Biochemist: A phenylalanine on a target helix, with a methionine and a histidine of the binder against it, is the most distinctive feature of this site. The target is a glycosyl transferase family 28 C-terminal domain-containing protein from Stenotrophomonas, perhaps only one domain of it. The binder is a 75-residue minibinder. Everything here, structures and outcomes alike, is computed; no assay stands behind it.
Target sequence: MIFMSCGSQLPFPRLVDMMQAWADQHPDTEVIVQAGEHDFISSTMKVHKSLDQQEFVKLIATCEVFISHAGMGNIITALELGTPLLIVPRRATLGEHRNDHQIDTAERFGKYPGVAVATDLPELMAQVDSLRHGSRSASAEASPEKEKLLNAVRSFVST
Starting binder, our first baseline: QLVASKFSKKQKKEIYKLMKKYAPMELEMFSHQAKNYREDNGDDSDDEEKAEVLTAELAIQKYPDEMAEILKEAQ

Structure prediction before any mutation:
Amino acid sequence: MIFMSCGSQLPFPRLVDMMQAWADQHPDTEVIVQAGEHDFISSTMKVHKSLDQQEFVKLIATCEVFISHAGMGNIITALELGTPLLIVPRRATLGEHRNDHQIDTAERFGKYPGVAVATDLPELMAQVDSLRHGSRSASAEASPEKEKLLNAVRSFVST
Amino acid sequence: QLVASKFSKKQKKEIYKLMKKYAPMELEMFSHQAKNYREDNGDDSDDEEKAEVLTAELAIQKYPDEMAEILKEAQ
């Protein structure tokens, strides 16, 4: 199963069109989409307008590949769970965002193990294939850091 | 109600120091998120303290149940 998130606030037609094309070529693979404010109908993808936080995190944790816009909340969650992540950054020049900070975010975090970046359909096809057949990245450094931080905060507040 | 609002500014500055010591990868992620947030809101100031406090706030808000439990245990 592949999970894709457009984010909750803006349509993302370019990402949806790429994922639709991928899904049409892979009929044996379930594709689940969190569409947010992007209204569309698909015969090959399971589309949700919104998901509660628990179901959203569960889909990220259990999918083969998580495909997402370059939102830091989604990136952090995928890295903490060790989920293979494909980032498709929004572009200001295409009217997809107010600025290009998603491009900078994709460049910065696309270098992490288990993370890839795609900007078009050929790149998406190649990177989904590579991420599906790779090992899950160990995000152990991020996950142990979370527990170390929480324990340190607990100790600090108790004093 | 936001869990981060239950921490004082002094506590948030200490949480930032704890991230530097124990969670440098978490610090990198939340520092980048703080940078993006400030840019999206037109804040281009060089206020290091404001950046550190915001970074701590974003980290607290990422783990709201855990942070709320920590505060409850400290009462």
């Amino acid at each position: 199963m592949i999970f894709m998130s457009c984010g909750s606030q803006l349509p993302f037609p370019r990402l949806v069109d790429m994922m639709q094309a991928w899904a049409d070529q892979h009929p044996d693979t379930e594709v689940i989409v969190q569409a947010g404010e992007h209204d569309f109908i698909s015969s090959t993808m399971k589309v949700h307008k919104s998901l509660d936080q628990q179901e959203f995190v569960k889909l990220i944790a259990t999918c083969e590949v998580f495909i997402s816009h370059a939102g830091m909340g989604n990136i952090i969650t995928a890295l903490e769970l060790g989920t293979p992540l494909l980032i498709v950054p929004r572009r200001a020049t295409l009217g997809e965002h107010r600025n290009d900070h998603q491009i900078d975010t994709a460049e910065r975090f696309g270098k992490y193990p288990g993370v890839a970046v795609a900007t078009d359909l050929p790149e998406l096809m190649a990177q989904v294939d590579s991420l599906r057949h790779g090992s899950r990245s160990a995000s152990a450094e991020a996950s142990p850091e979370k527990e170390k931080l929480l324990n340190a905060v607990r100790s600090f507040v108790s004093t | 109600q936001l869990v981060a609002s239950k921490f004082s500014k002094k506590q948030k500055k200490e949480i930032y120091k704890l991230m530097k010591k124990y969670a440098p990868m978490e610090l990198e992620m939340f520092s980048h998120q703080a940078k993006n947030y400030r840019e999206d809101n037109g804040d281009d100031s060089d206020d290091e303290e404001k950046a550190e406090v915001l970074t701590a706030e974003l980290a607290i808000q990422k783990y709201p149940d855990e942070m709320a439990e920590i505060l409850k245990e400290a009462q």
That phenylalanine is target Phe109. What happens in the mutant Met29→Leu/Glu39→Ala, with both changes in the binder's second helix?

Structural biologist: Predicted affinity rises by a large margin, so this mutant becomes the baseline. Binder Met29 touches target Ile76 and Phe109; Leu29 reaches Met72 and Leu79 as well. Ala39 rests on target His101, which Glu39 only grazes. A compact greasy side chain plausibly suits that oily patch, but the mutations come together, so neither can claim the gain.

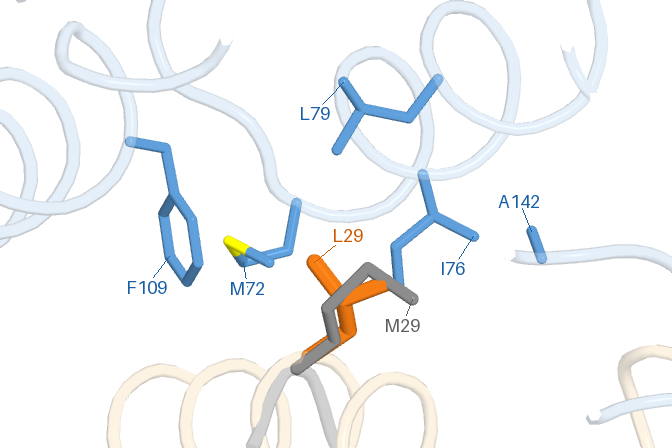
Met29→Leu, with the old side chain gray, the new one orange and target residues blue, including Met72, Ile76, Leu79 and Phe109. Each close-up shows one of several predicted models, with close polar atoms joined by dashes; only those that persist from model to model count as bonds in the text.

Biochemist: Further along the same helix, what does Asn36→Leu do?

Structural biologist: Computed binding goes down sharply, and the baseline stays. Asn36 hydrogen-bonds to target Thr105. Leu36 packs against target His101 instead, and binder Asp40 loses its hydrogen bond to target Asn99. The likely reason is polarity: leucine's side chain cannot hydrogen-bond to Thr105.

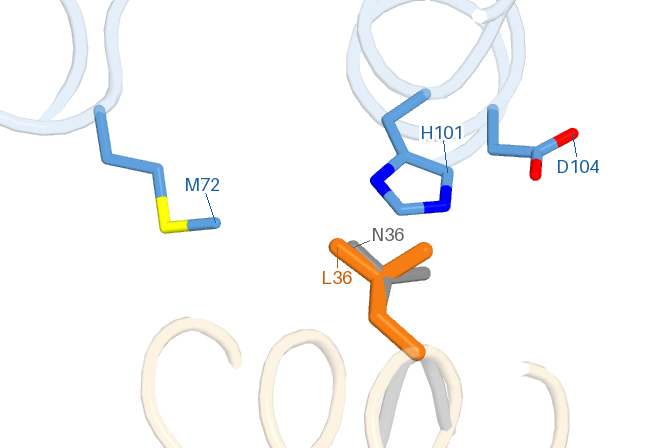
Asn36→Leu, with the old binder laid onto the new pose, near target Met72, His101 and Asp104.

Biochemist: Now the loop near the start of the chain: Phe7→Trp?

Structural biologist: Predicted affinity falls, plainly though not drastically. Yet the larger Trp7 sits firmly against target Val153 and Val157, where Phe7 makes only marginal contact. Binder Met25 also trades target Glu145 for Tyr112. The contacts don't explain the drop; they only show that more touching need not mean better predicted binding. The baseline is unchanged.

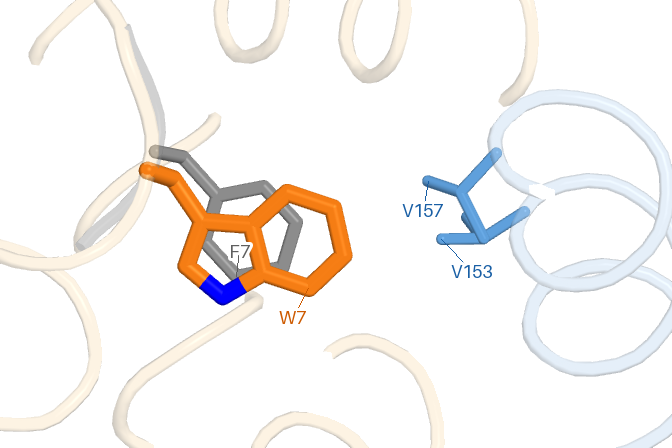
Phe7→Trp beside target Val153 and Val157.

Biochemist: Consider a pair, Glu14→Lys in the first helix and Gln33→Leu in the second.

Structural biologist: Computed binding drops a long way, and the model finds no dependable placement for this mutant. In the baseline, Glu14 lies against target Phe156 and Gln33 against target Met72. With no trustworthy pose, the new contacts can't be read, nor can the blame be divided. We keep the baseline.

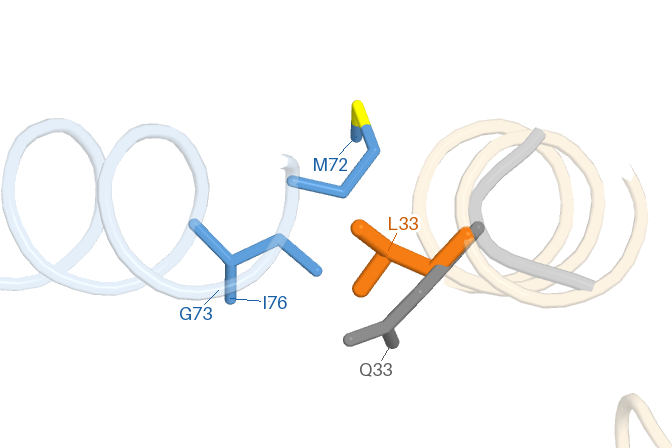
Gln33→Leu, with the variant laid onto the earlier design's pose, near target Met72, Gly73 and Ile76.

Biochemist: And Met19→Gln, in the first helix?

Structural biologist: Predicted affinity falls heavily, again without a reliable pose. Met19 packs on target Leu149, a greasy partner. Glutamine is similar in length but polar, so it probably makes a poorer match there. The baseline holds.

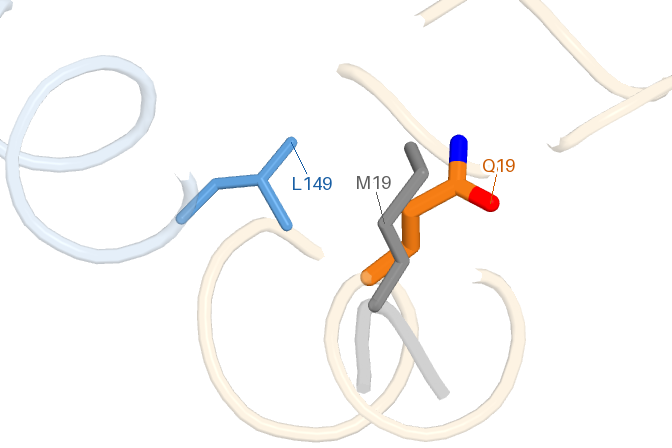
Met19→Gln beside target Leu149.

Biochemist: At the start of the second helix, how does Met25→Tyr fare?

Structural biologist: Much worse: computed binding goes down by a large step. Met25 packs on target Glu141 and Glu145, and its backbone hydrogen-bonds to Glu145. Tyr25 keeps the backbone bond but moves its side chain to target Leu79 and Tyr112, while binder Lys62 loses its hydrogen bond to target Thr77. Perhaps the bulkier ring fits less easily here. The baseline remains.

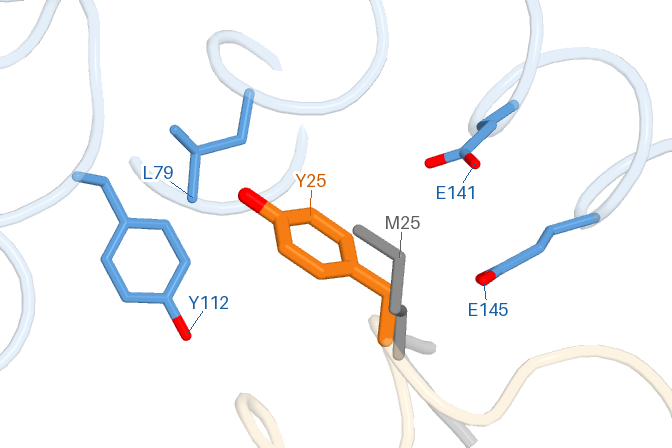
Met25→Tyr near target Leu79, Tyr112, Glu141 and Glu145.

Biochemist: Suppose Met25→Asn is joined to Gln33→Tyr.

Structural biologist: Predicted affinity falls far, and the modelled complex is too uncertain to interpret. What is at stake is Met25's hold on target Glu141 and Glu145 and Gln33's contact with target Met72. Asparagine is shorter and more polar than methionine, tyrosine bulkier than glutamine; either could hurt, and the pair can't tell us which. No change to the baseline.

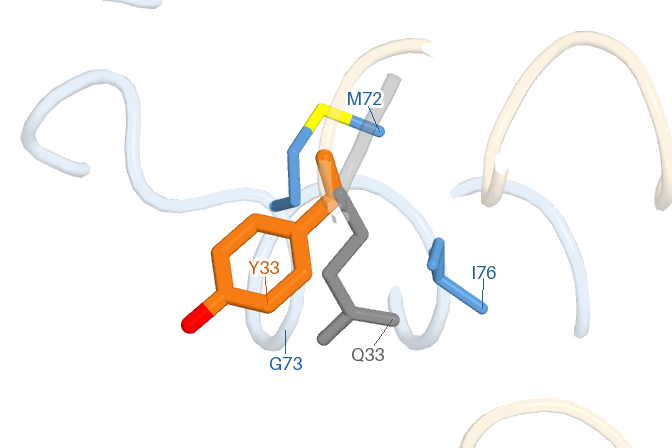
Gln33→Tyr, with the variant laid onto the earlier design's pose, near target Met72, Gly73 and Ile76.

Biochemist: Glu28→Gln, also in the second helix, is nearly the same size. Does the charge matter?

Structural biologist: Computed binding goes down markedly, so it may. Glu28 packs on target Phe109 and hydrogen-bonds to Tyr112. Gln28 turns to target Met72 and Arg108, hydrogen-bonding to the latter, and binder His32 loses its hydrogen bond to target Thr105. Losing the negative charge near Arg108 is a plausible cause. The baseline stands.

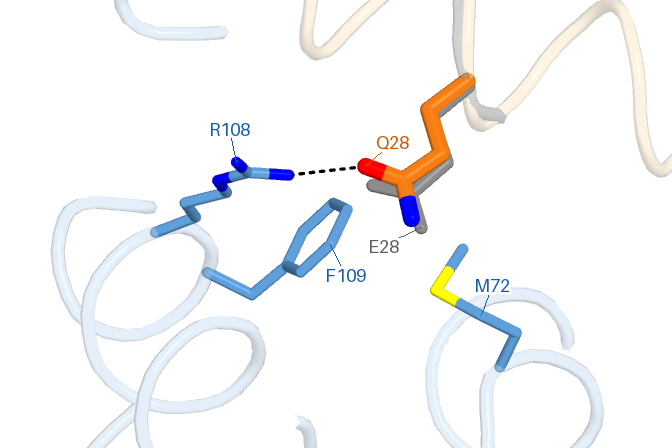
Glu28→Gln, with the old binder laid onto the new pose, near target Met72, Arg108 and Phe109.

Biochemist: In the third helix, what follows from Lys62→Trp?

Structural biologist: Predicted affinity rises clearly, and this mutant is the new baseline, with Leu29 and Ala39 retained. Lys62 packs on target Ile76, hydrogen-bonds to Thr77 and forms a salt bridge with Glu80. Trp62 gives up the salt bridge and the Thr77 bond, but covers target Gly73, Ile76 and Glu80 and hydrogen-bonds to Glu80. Its broad aromatic surface probably outweighs the lost charge pairing.

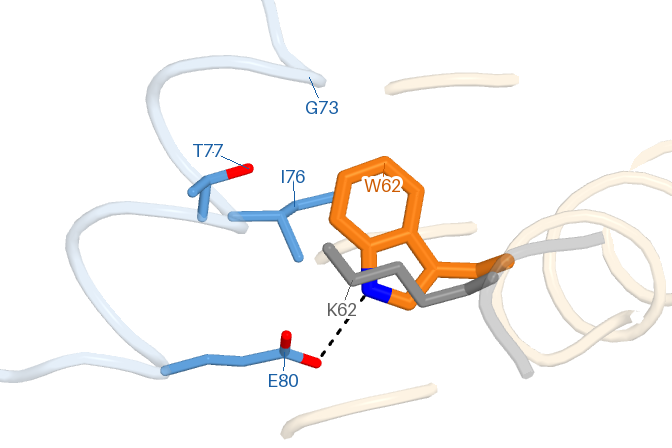
Lys62→Trp near target Gly73, Ile76, Thr77 and Glu80.

Biochemist: Take Gln33→Leu by itself on this baseline.

Structural biologist: Computed binding goes down steeply, so this mutation is harmful alone. Oddly, Leu33 makes more contacts: Gln33 packs on target Met72, while Leu33 adds Ile75, Ile76 and Phe109. Elsewhere, though, Met25's backbone loses its hydrogen bond to target Glu145, and Ala23 its contact there. That shift may contribute, but the contacts don't settle the matter. We retain the baseline.

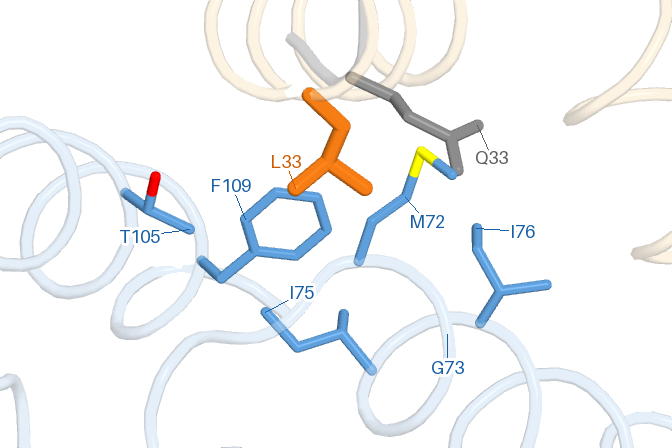
Gln33→Leu near target Met72, Ile75, Ile76 and Phe109.

Biochemist: What about two small residues made larger, Ala23→Tyr in a loop and Ala74→Leu in the last helix?

Structural biologist: Predicted affinity falls severely, with no settled pose. Ala23 rests on target Glu145 and Ala74 on target Val157. Added bulk may crowd one spot or both, but this mutant can't separate them. The baseline is as before.

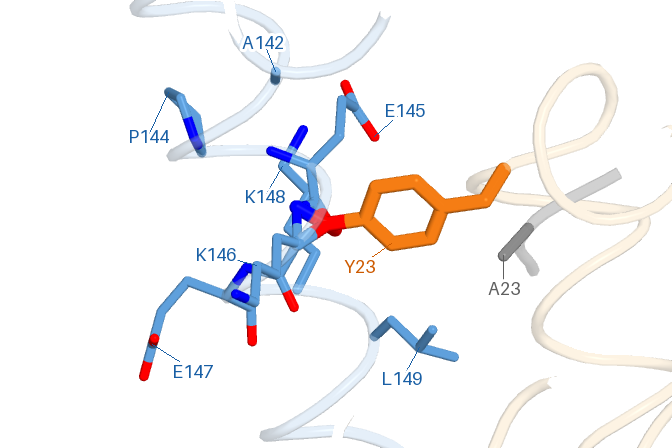
Ala23→Tyr near target Ala142, Glu145, Lys146 and Leu149.

Biochemist: Next to that alanine, Glu73→Tyr?

Structural biologist: A plain fall in predicted affinity. Glu73 forms a salt bridge with target Arg154, whereas Tyr73 finds no lasting partner on the target. Tyrosine has no negative charge to offer the arginine, which probably accounts for the loss. The baseline carries on.

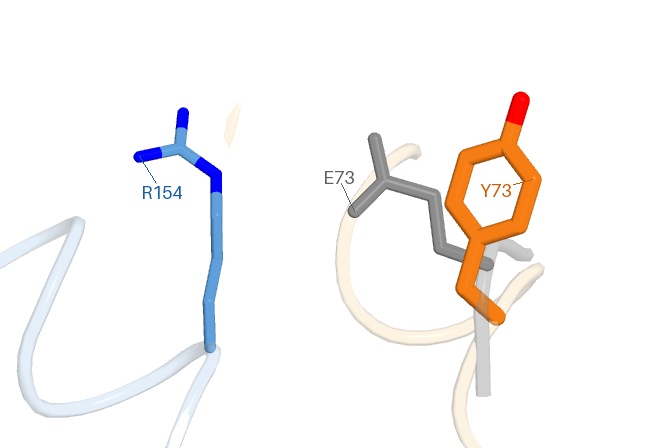
Glu73→Tyr beside target Arg154.

Biochemist: Back to the third helix: can Trp62→Asn do the tryptophan's job?

Structural biologist: Not by this prediction; computed binding goes down, though not drastically. Asn62 keeps the hydrogen bond to target Glu80 but loses the packing on Gly73, Ile76 and Glu80, and binder Leu29 lets go of target Met72. The hydrogen bond alone seems too little without the aromatic surface. Trp62 stays in the baseline.

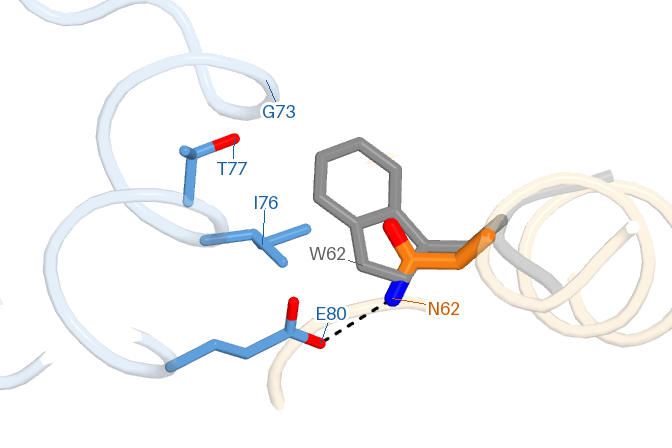
Trp62→Asn near target Gly73, Ile76, Thr77 and Glu80.

Biochemist: Two methionines at once, Leu18→Met in the first helix and Glu66→Met in the last?

Structural biologist: Predicted affinity falls, moderately. Met18 touches the same target residues as Leu18: Ala152, Val153 and Phe156. Met66 still packs on target Leu150 and also on Lys146, but the salt bridge Glu66 makes with Lys146 is gone. That lost charge pair is the visible difference, though the mutations aren't tested apart. The baseline is kept.

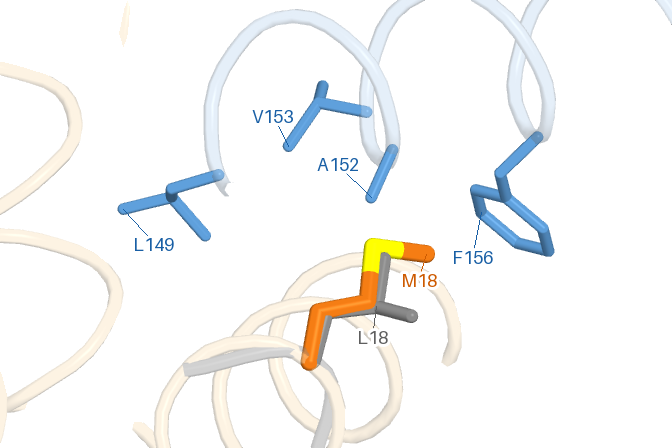
Leu18→Met near target Leu149, Ala152, Val153 and Phe156.

Biochemist: And a pair of tyrosines, Glu26→Tyr in the second helix with Trp62→Tyr?

Structural biologist: Computed binding goes down by a wide margin. Glu26 sits near target Glu80 and Glu145, like charges that should repel. Tyr26 removes that clash, hydrogen-bonds to Glu80 and keeps its backbone bond to Glu145. Tyr62 packs only on target Ile76 and hydrogen-bonds to Thr77, giving up Gly73 and Glu80. The smaller ring may cost contact, but the two effects can't be separated. The baseline survives.

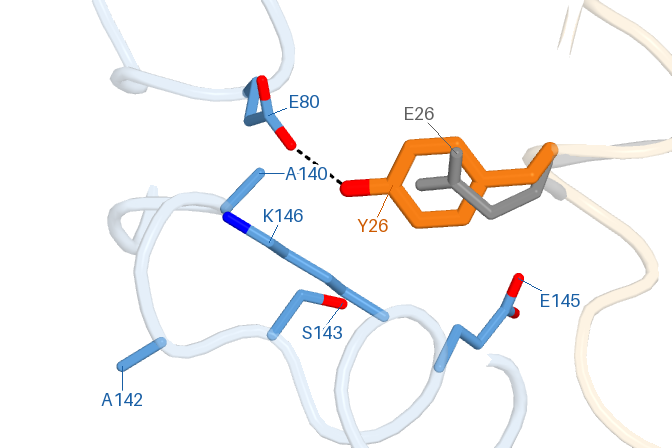
Glu26→Tyr near target Glu80, Ala142, Glu145 and Lys146.

Biochemist: Does Met25→Tyr behave differently when paired with Trp62→Val?

Structural biologist: Predicted affinity again falls greatly, and no pose can be trusted. Here Met25 packs on target Ala142, with its backbone bonded to Glu145. Met25→Tyr already does badly alone on the earlier baseline; valine also lacks tryptophan's aromatic surface, but its share is unknown. The baseline doesn't move.

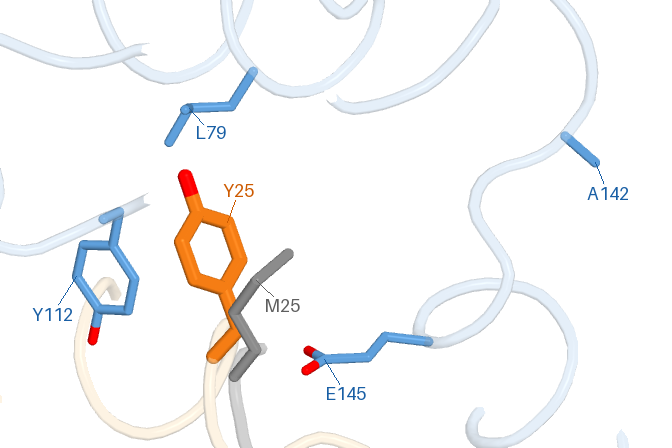
Met25→Tyr near target Leu79, Tyr112, Ala142 and Glu145.

Biochemist: With acidic residues nearby, might Met25→Arg suit the site?

Structural biologist: Computed binding goes down substantially. Arg25 packs on target Tyr112 rather than Ala142, and the backbone hydrogen bonds from residues 25 and 26 to target Glu145 both vanish. Pro24 loses its contact with Glu145 too. A long charged side chain is probably a poor substitute for methionine beside Ala142. The baseline stands.

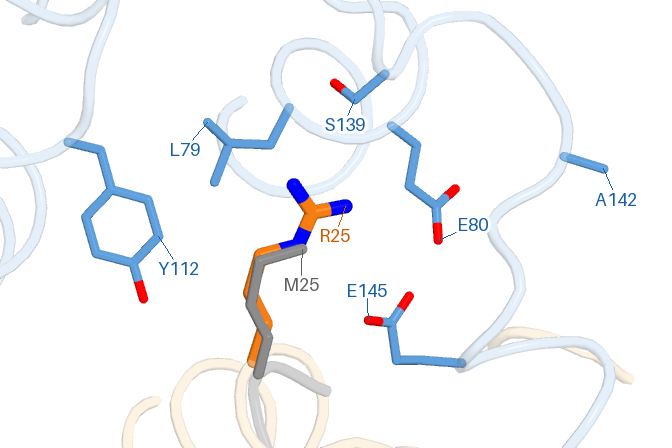
Met25→Arg near target Leu79, Tyr112, Ala142 and Glu145.

Biochemist: Which design is best overall, then?

Structural biologist: The baseline carrying Met29→Leu, Glu39→Ala and Lys62→Trp. Its predicted affinity is far above the starting design's.
Final binder: QLVASKFSKKQKKEIYKLMKKYAPMELELFSHQAKNYRADNGDDSDDEEKAEVLTAELAIQWYPDEMAEILKEAQ

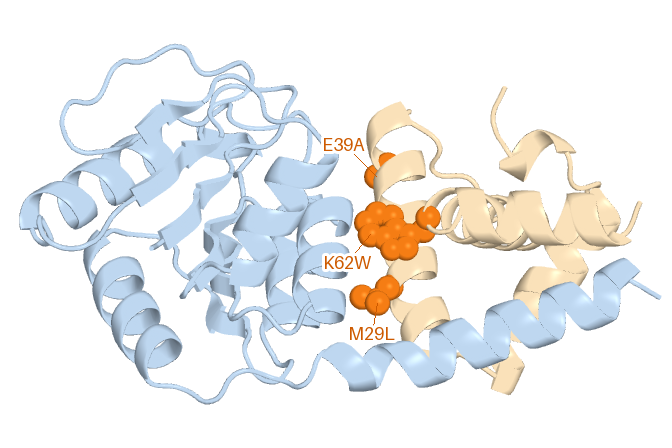
The whole final complex, target pale blue and binder pale orange, with the side chains that differ from the start as orange spheres.

Biochemist: What does this target want from a binder?

Structural biologist: The predictions favor a greasy core with well-placed polar contacts around it. Trp62 should stay broad and aromatic over target Gly73 and Ile76; asparagine falls short, while tyrosine and valine fail only in combinations. Leu29 suits the patch around Met72, Ile76 and Phe109, although its gain arrives with Ala39. Met19 should stay greasy against Leu149, and Met25 should stay methionine: tyrosine and arginine each do badly alone.

Biochemist: And the polar positions?

Structural biologist: Keep Asn36 for Thr105, Glu28 near Tyr112 and Arg108, and Glu73 for Arg154. Glu66 probably matters for Lys146, but is tested only in a pair. Keep Gln33 too, since leucine alone is predicted to be much worse despite its extra contacts. Avoid trading these polar residues for greasy ones, and be wary of enlarging Phe7, or Ala23 and Ala74 together. Above all, don't judge a mutation by how much it touches.